Scientist: A methionine on a strand of our target, ketosteroid isomerase, offers a flexible, greasy surface to the starting nanobody.

The target sequence is: MIQMHQDLLAKAYAAFNTRNIDAALAVMHPDIEWANLMQGGHVHGHEAVRDYWTHQWSIINPHVEPKKFQLDETGQIAVDVHLVVRDLDGNVMEDRMVQHIYIIKDDLIQRMDIKES

The nanobody starts as: QVQLQESGGGLVQPGGSLRLSCAASGFTFRNYYLSWVRQAPGEGREWVSTIFSLTGSSYYADSVKGRFTIARDNVKNTLYLLMDSLKSDDTAVYYCARKRLSSNEYDYWGQGTQVTVSS

Computed backbone of the complex, before any changes:
């Protein structure tokens, strides 16, 4: 169970890092809720995620490296992620560990939250 | 050294207007989301507005839509908040803050400027 969900999430991170929107959306539930780092809250659905990431990649160059996957007591999956954000000229803007919290529904990613530090 | 310094606060009557400024230095201003956040006495901080400096894309809390305008000057590295139709419940200390790109948190804050709306 946890291994199958790890493989699902690893696909999503790899798709993000290669800017392959279609591959990322293929592992997402149609009702996906993805944390919105521009306005707060979440973007909803495949179209909104596509628009959000397309805009994000036009202004910054993030790279997300999952390091550790943990199933928590509520059935959510916590992922420790090494995040490096560069500007489009290659300068590092952020380089830190963050934690992503996922809900899986019907073997698809249904929700992503970013845990506050 | 990242620095944010607010100015332009003051005492104003209901229905009045103010323009707040936030002078920024020590970072590549155009690459960041910058926000105004306010705190009324005895209350928590309330998000007001955010702008992405490069594009000027702007977002507002429902409580201020149509009355407040966020703006920036990428030459002067300055963020603005134009406040119109001020009400007594806009009374607060207004902070300029730089948004993290990795989370919905702020990594640098100014000292704040007081806005008081009173008849």

How does this binder meet that methionine?

Colleague: Numbering each chain sequentially, without an antibody scheme, it is target Met93, and binder Asn31, Tyr32 and Leu101 rest against it. All structures here are modeled and all binding outcomes predicted, not measured.

Scientist: Good or bad for binding: Lys99→Arg in the binder's CDR3?

Colleague: Very bad, by prediction. Lys99 hydrogen-bonds to the backbone of target Leu37. Arginine keeps the charge with a broader tip, but this mutant has no reliable placement to explain the loss.

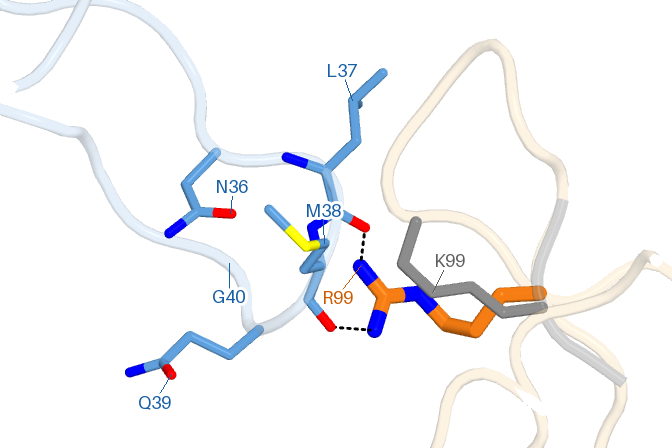
Lys99→Arg near target Leu37 and Met38, with the old side chain gray, the new one orange and target residues blue. Only one of the repeated predictions is pictured each time, with dashes for its possible hydrogen bonds; some don't hold up in repeat predictions, and the text doesn't count them.

Scientist: Is Tyr32→His with Arg100→His a gain-of-affinity pair?

Colleague: No, predicted affinity falls sharply. Tyr32 in CDR1 touches target Met93, and Arg100 forms a salt bridge with target Glu94. The new pose is uncertain, but a shorter, mostly neutral histidine probably cannot keep that bridge.

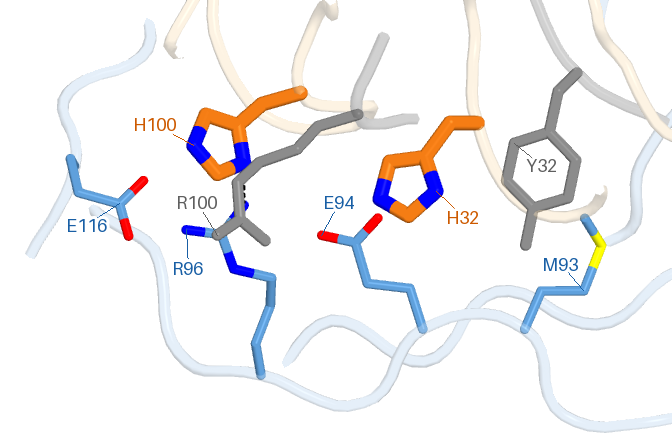
Tyr32→His and Arg100→His near target Met93, Glu94 and Arg96.

Scientist: Do Tyr32→Trp, Tyr33→Ile, Leu101→Lys and Glu105→Lys make it bind better?

Colleague: No, it should bind far worse. Tyr32 and Leu101 contact target Met93, Tyr33 target Met38, and Glu105 target Glu116 and Ser117. Burying lysine at 101 may be costly, but no trustworthy pose emerges.

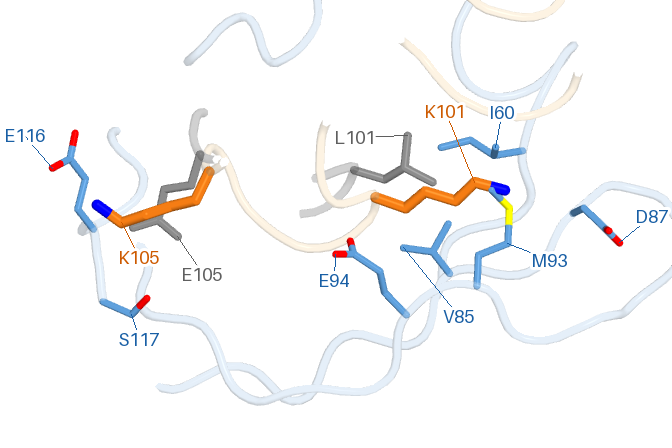
Leu101→Lys and Glu105→Lys, laid onto the earlier pose, near target Met93 and Glu116.

Scientist: Would Asn31→Asp, plus Phe52→Leu, Leu54→His and Ser57→Thr in CDR2, hurt the binder's grip?

Colleague: No, the predicted grip improves. The binder shifts: residues 52 and 54 move from target Ile59 to Met93, Thr57 takes up Ile59, and framework Trp47 meets target Gln39. Residue 31 loses its hydrogen bond to target Asp87. No single mutation can take credit, and all four carry forward in the best design so far.

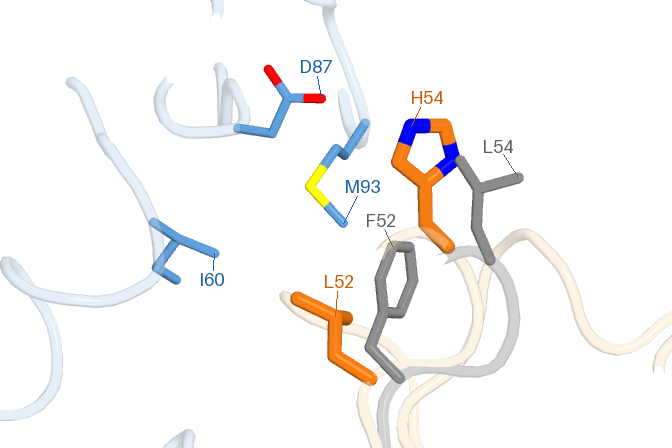
Phe52→Leu and Leu54→His near target Asp87 and Met93, with the old binder laid onto the new pose.

Scientist: Would Asn104→His with Tyr106→Asn hurt how that design sticks?

Colleague: Yes, it's predicted to hurt badly. Asn104 nestles against target Ala35, Asn36 and Gly40 and hydrogen-bonds to Gly41, while Tyr106 bonds to the backbone of target Gln39. The mutant cannot be placed confidently, perhaps because this close fit is spoiled.

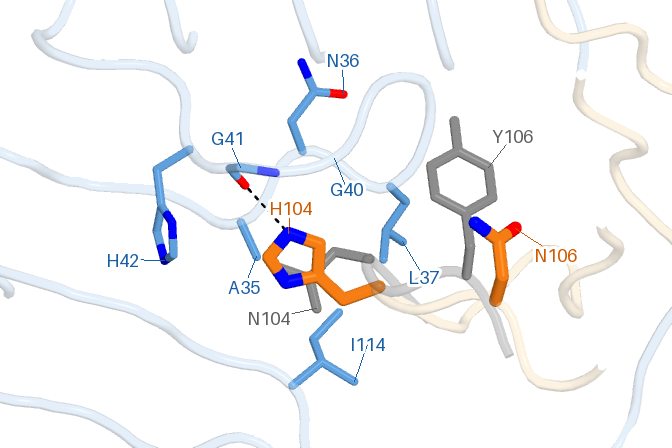
Asn104→His and Tyr106→Asn near target Asn36, Gly40 and Gly41.

Scientist: Good or bad for binding: Leu101→Gln?

Colleague: Bad, with a large predicted loss. Leu101 lies against target Val85, Met93 and Glu94. The mutant's geometry is unclear, but a polar amide seems ill suited to this largely hydrophobic patch.

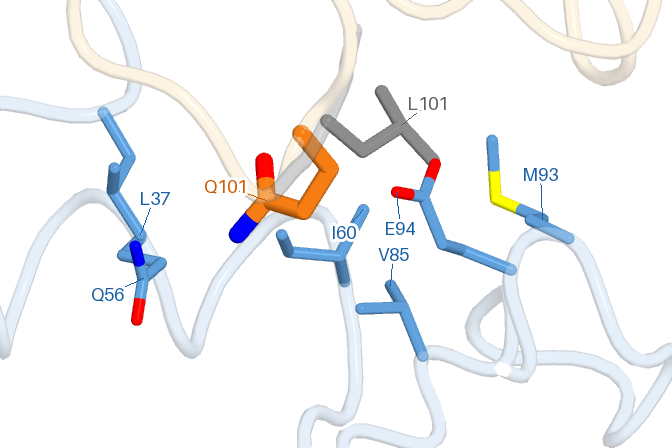
Leu101→Gln near target Val85 and Met93.

Scientist: Do Asp31→Leu and His54→Leu gain affinity?

Colleague: No, computed affinity drops steeply. Leu31 gains target Met93, but the binder shifts and residues 52 and 54 return from Met93 to target Ile59. Binder Tyr59 also loses its hydrogen bond to the backbone of target Met38. Extra hydrophobic surface apparently doesn't compensate.

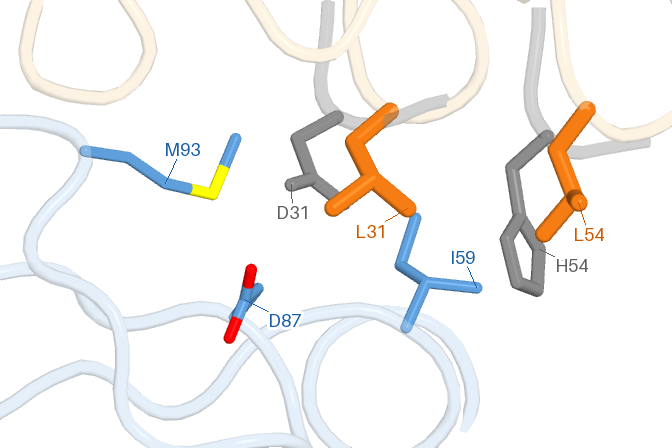
Asp31→Leu and His54→Leu near target Ile59 and Met93, with the old binder laid onto the new pose.

Scientist: Quick question: does Arg100→Lys make it bind better?

Colleague: No, it's expected to bind much worse, with no dependable pose. Arg100 sits near the likewise positive target Arg96. Lysine keeps that charge, so the contacts don't explain the loss.

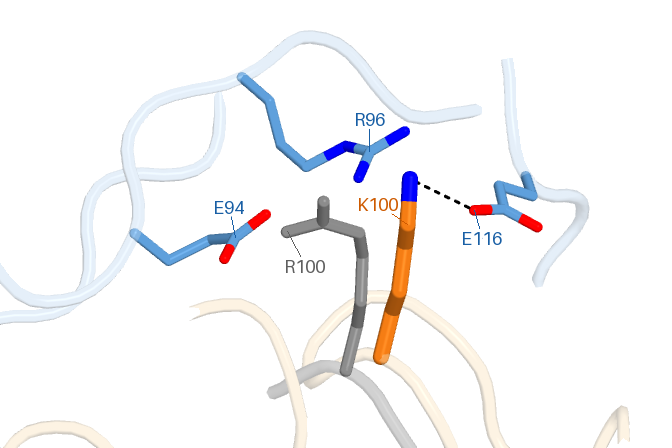
Arg100→Lys near target Glu94, Arg96 and Glu116.

Scientist: Would Asp31→His, Tyr33→Trp, Arg100→Lys and Ser102→His hurt its grip?

Colleague: Yes, modeled binding weakens greatly, and the placement is unresolved. Larger rings might crowd the spots where Tyr33 meets target Met38 and Ser102 meets target Arg96, but Arg100→Lys is already damaging alone.

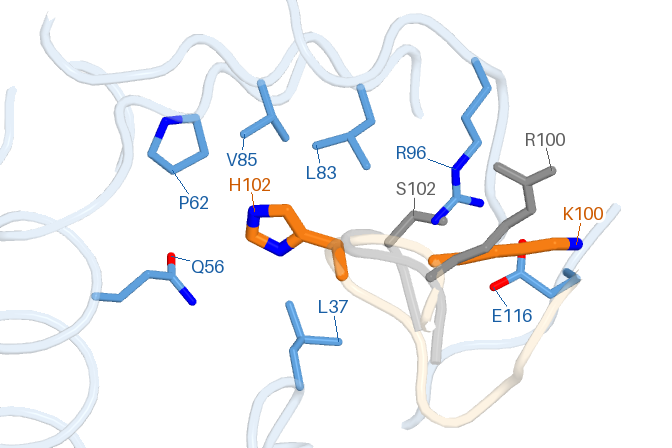
Ser102→His and Arg100→Lys near target Leu83, Val85 and Arg96.

Scientist: Would Thr50→Lys, Ser102→Asn, Ser103→Ala and Asn104→Asp hurt how it sticks?

Colleague: Yes, severely, the prediction says. Thr50 only grazes target Met38, while the serines touch target Arg96 and Glu116. Aspartate lacks Asn104's side-chain donor for the backbone of target Gly41, though without a credible pose that explanation is tentative.

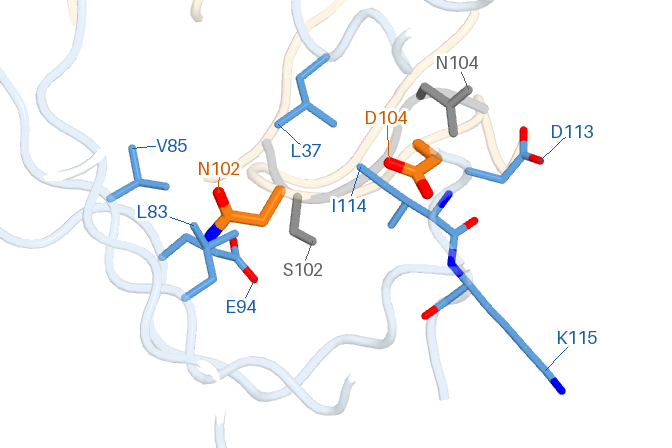
Ser102→Asn and Asn104→Asp, laid onto the earlier pose, near target Leu37, Leu83 and Ile114.

Scientist: Good or bad for binding: Lys99→Arg with Arg100→Asp?

Colleague: Bad, as modeled. Arg99 bonds to the backbone of target Met38 as well as Leu37, but Asp100 finds no steady partner. The binder shifts, and Leu52 and His54 leave target Met93, which may outweigh the added bond.

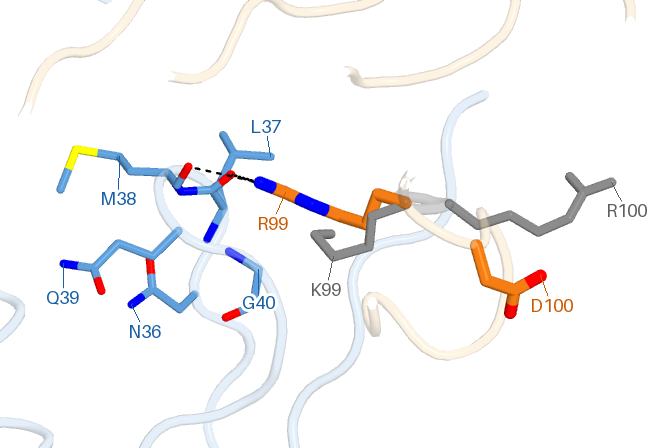
Lys99→Arg and Arg100→Asp near target Leu37 and Met38, with the old binder laid onto the new pose.

Scientist: Is His54→Leu with Arg100→Tyr a gain-of-affinity pair?

Colleague: No, it greatly reduces predicted affinity. Leu54 still touches target Met93, and Tyr100 merely brushes target Glu94, Arg96 and Glu116. The like-charge pairing with Arg96 disappears, so the contacts offer no clear cause.

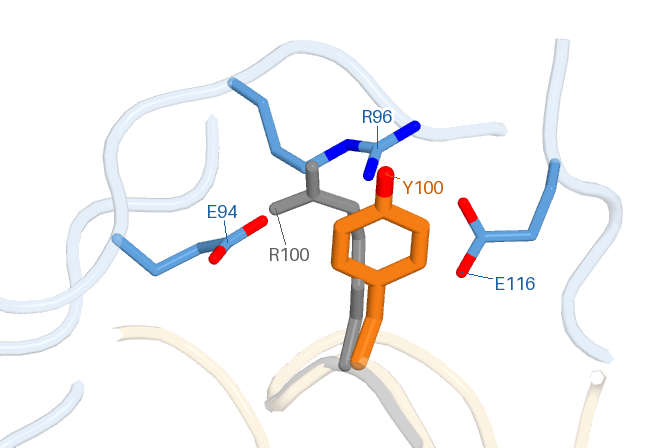
Arg100→Tyr near target Glu94, Arg96 and Glu116.

Scientist: Does Tyr33→Phe in CDR1 make it bind better?

Colleague: Yes, predicted binding goes up. The ring stays against target Met38, and binder Ser102 gains contact with target Glu94. Shedding the hydroxyl plausibly suits the nonpolar methionine. Phe33 joins the best design so far.

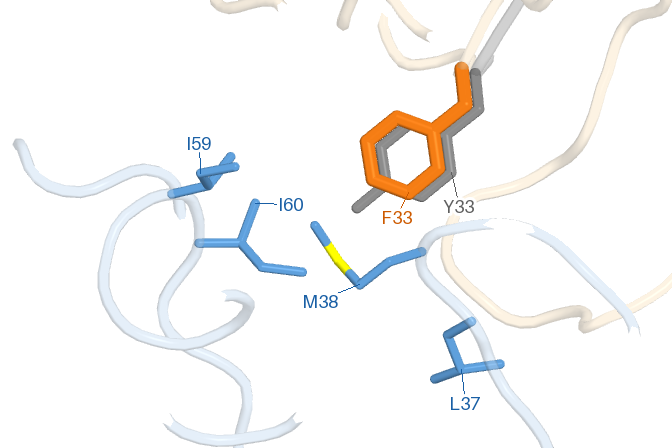
Tyr33→Phe near target Leu37, Met38 and Ile59.

Scientist: Would Asp31→Leu, Arg100→Glu, Ser102→Ala and Asn104→Ser hurt that design's grip?

Colleague: Yes, expected binding is far weaker. Glu100 gains a salt bridge with target Arg96, and Leu31 settles on target Met93. However, Ala102 loses the hydrogen bond to target Glu94, Ser104 keeps only a backbone bond to target Gly41, and Phe33 leaves target Met38. Those losses probably dominate.

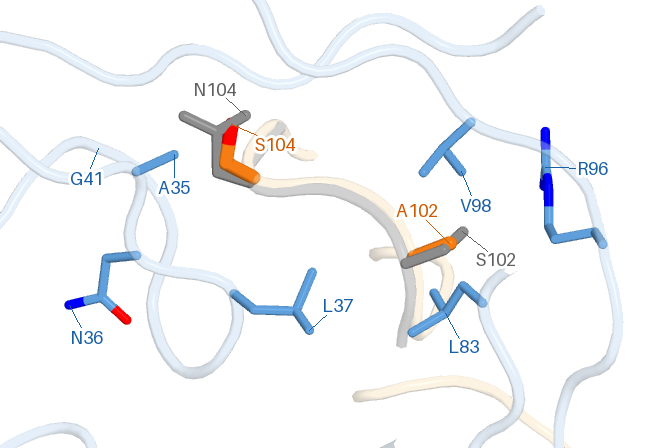
Asn104→Ser and Ser102→Ala near target Asn36, Gly41 and Arg96.

Scientist: Would Asp31→Gly, Arg100→Leu, Asn104→Asp and Tyr106→Phe hurt how it sticks?

Colleague: Yes, it's predicted to hurt a lot. Gly31 and Leu100 make only glancing contact. Asp104 and Phe106 lose the bonds to target Gly41 and Gln39, respectively, consistent with removing the side-chain donors that loop's backbone accepts.

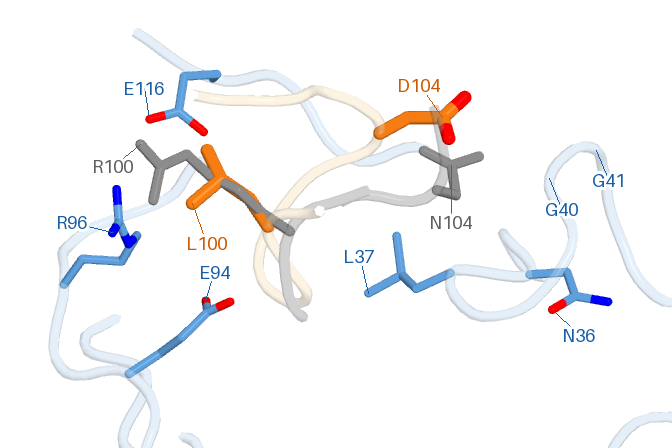
Asn104→Asp and Arg100→Leu near target Gly40, Gly41 and Arg96.

Scientist: Good or bad for binding: Phe33→Ser with Arg100→Lys?

Colleague: Very bad, by prediction. The binder adopts a different pose, where neither new residue holds a contact. Serine is presumably too small to cover target Met38, though the lysine could account for the loss itself.

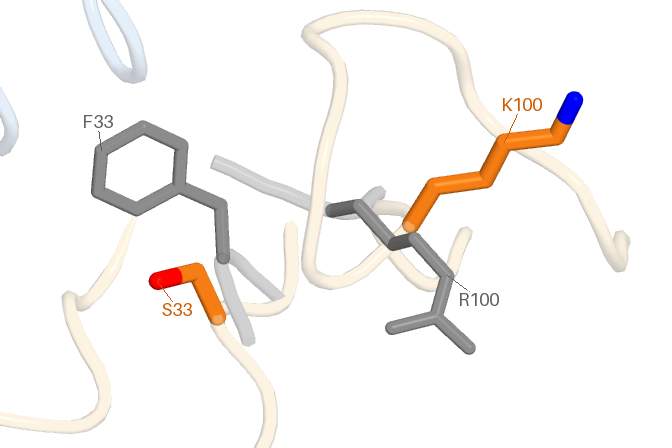
Phe33→Ser and Arg100→Lys, with the old binder laid onto the new pose and no target residue close enough to draw.

Scientist: Do Thr57→Ile and Ser102→Lys gain affinity?

Colleague: No, computed affinity is much lower. Thr57 touches target Ile59, and Ser102 hydrogen-bonds to target Glu94. A long lysine may not fit there, but the modeled complex is too uncertain to tell.

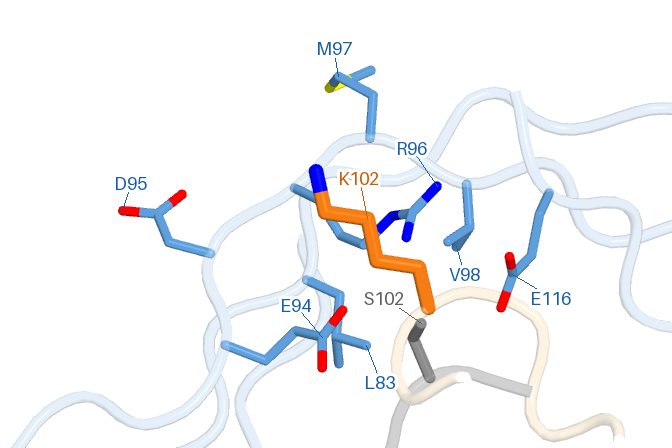
Ser102→Lys, laid onto the earlier pose, near target Leu83, Glu94 and Arg96.

Scientist: Do Asp31→Asn and Lys99→Arg make it bind better?

Colleague: Yes, predicted binding improves, and both enter the best design so far. The restored Asn31 sits more firmly on target Met93, Arg99 bonds to the backbones of target Leu37 and Met38, and binder Arg30 gains a salt bridge with target Asp87. Removing the neighboring negative charge at 31 may permit that bridge. Since Arg99 hurts the starting design, its effect seems to depend on context.

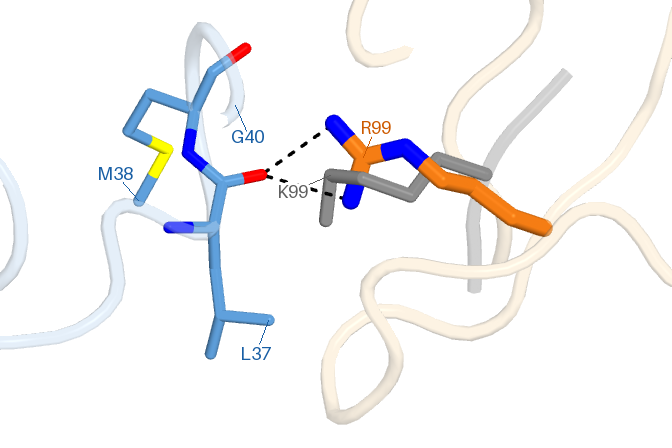
Lys99→Arg near target Leu37, Met38 and Gly40.

Scientist: Would Thr57→Ser hurt this design's grip?

Colleague: Yes, modeled binding weakens sharply. Serine still touches target Ile59, but Arg30's bridge to target Asp87 disappears. Threonine's methyl group may help seat the binder, though the link is indirect.

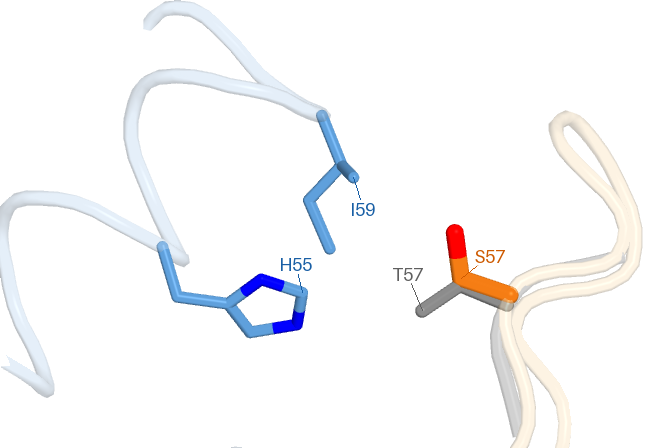
Thr57→Ser near target His55 and Ile59.

Scientist: Which design is best overall?

Colleague: The one that differs from the start by Tyr33→Phe, Phe52→Leu, Leu54→His, Ser57→Thr and Lys99→Arg. It is predicted to bind far better than the start, with a confidently modeled interface.

Its sequence is: QVQLQESGGGLVQPGGSLRLSCAASGFTFRNYFLSWVRQAPGEGREWVSTILSHTGTSYYADSVKGRFTIARDNVKNTLYLLMDSLKSDDTAVYYCARRRLSSNEYDYWGQGTQVTVSS

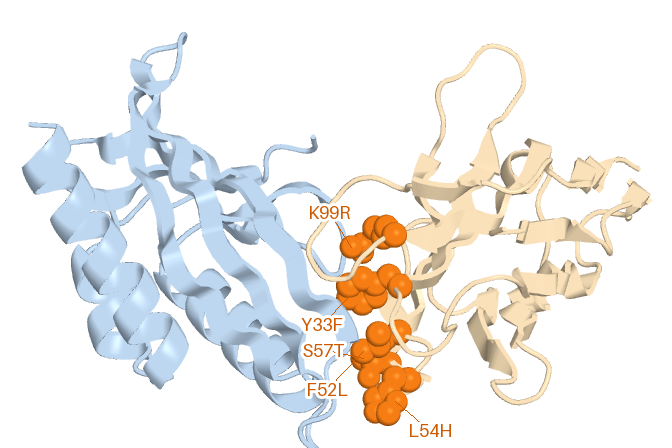
The whole final complex, with the target pale blue, the binder pale orange and side chains that differ from the start as orange spheres.

Scientist: So what does this target want from a binder?

Colleague: The predictions favor nonpolar cover for its methionines: Phe33 on target Met38, and Leu101 on target Met93 and Val85. In CDR2, they favor His54 against target Met93 and Asp87, with Leu52 and the branched Thr57 on target Ile59.

Around that packing, they favor well-placed polar partners: Arg30 for target Asp87, a small Ser102 for target Glu94 and Arg96, and Asn104 and, in this setting, Arg99 for the target backbone from Asn36 to Met38.

They disfavor a polar residue at binder position 101, serine at 57 in this design and, judging only from combined mutations, bulk at 102 or lost donors at 104 and 106. They also favor keeping Arg100 against target Glu94 and Arg96: despite the nearby like charge, every mutant replacing it is predicted to bind worse.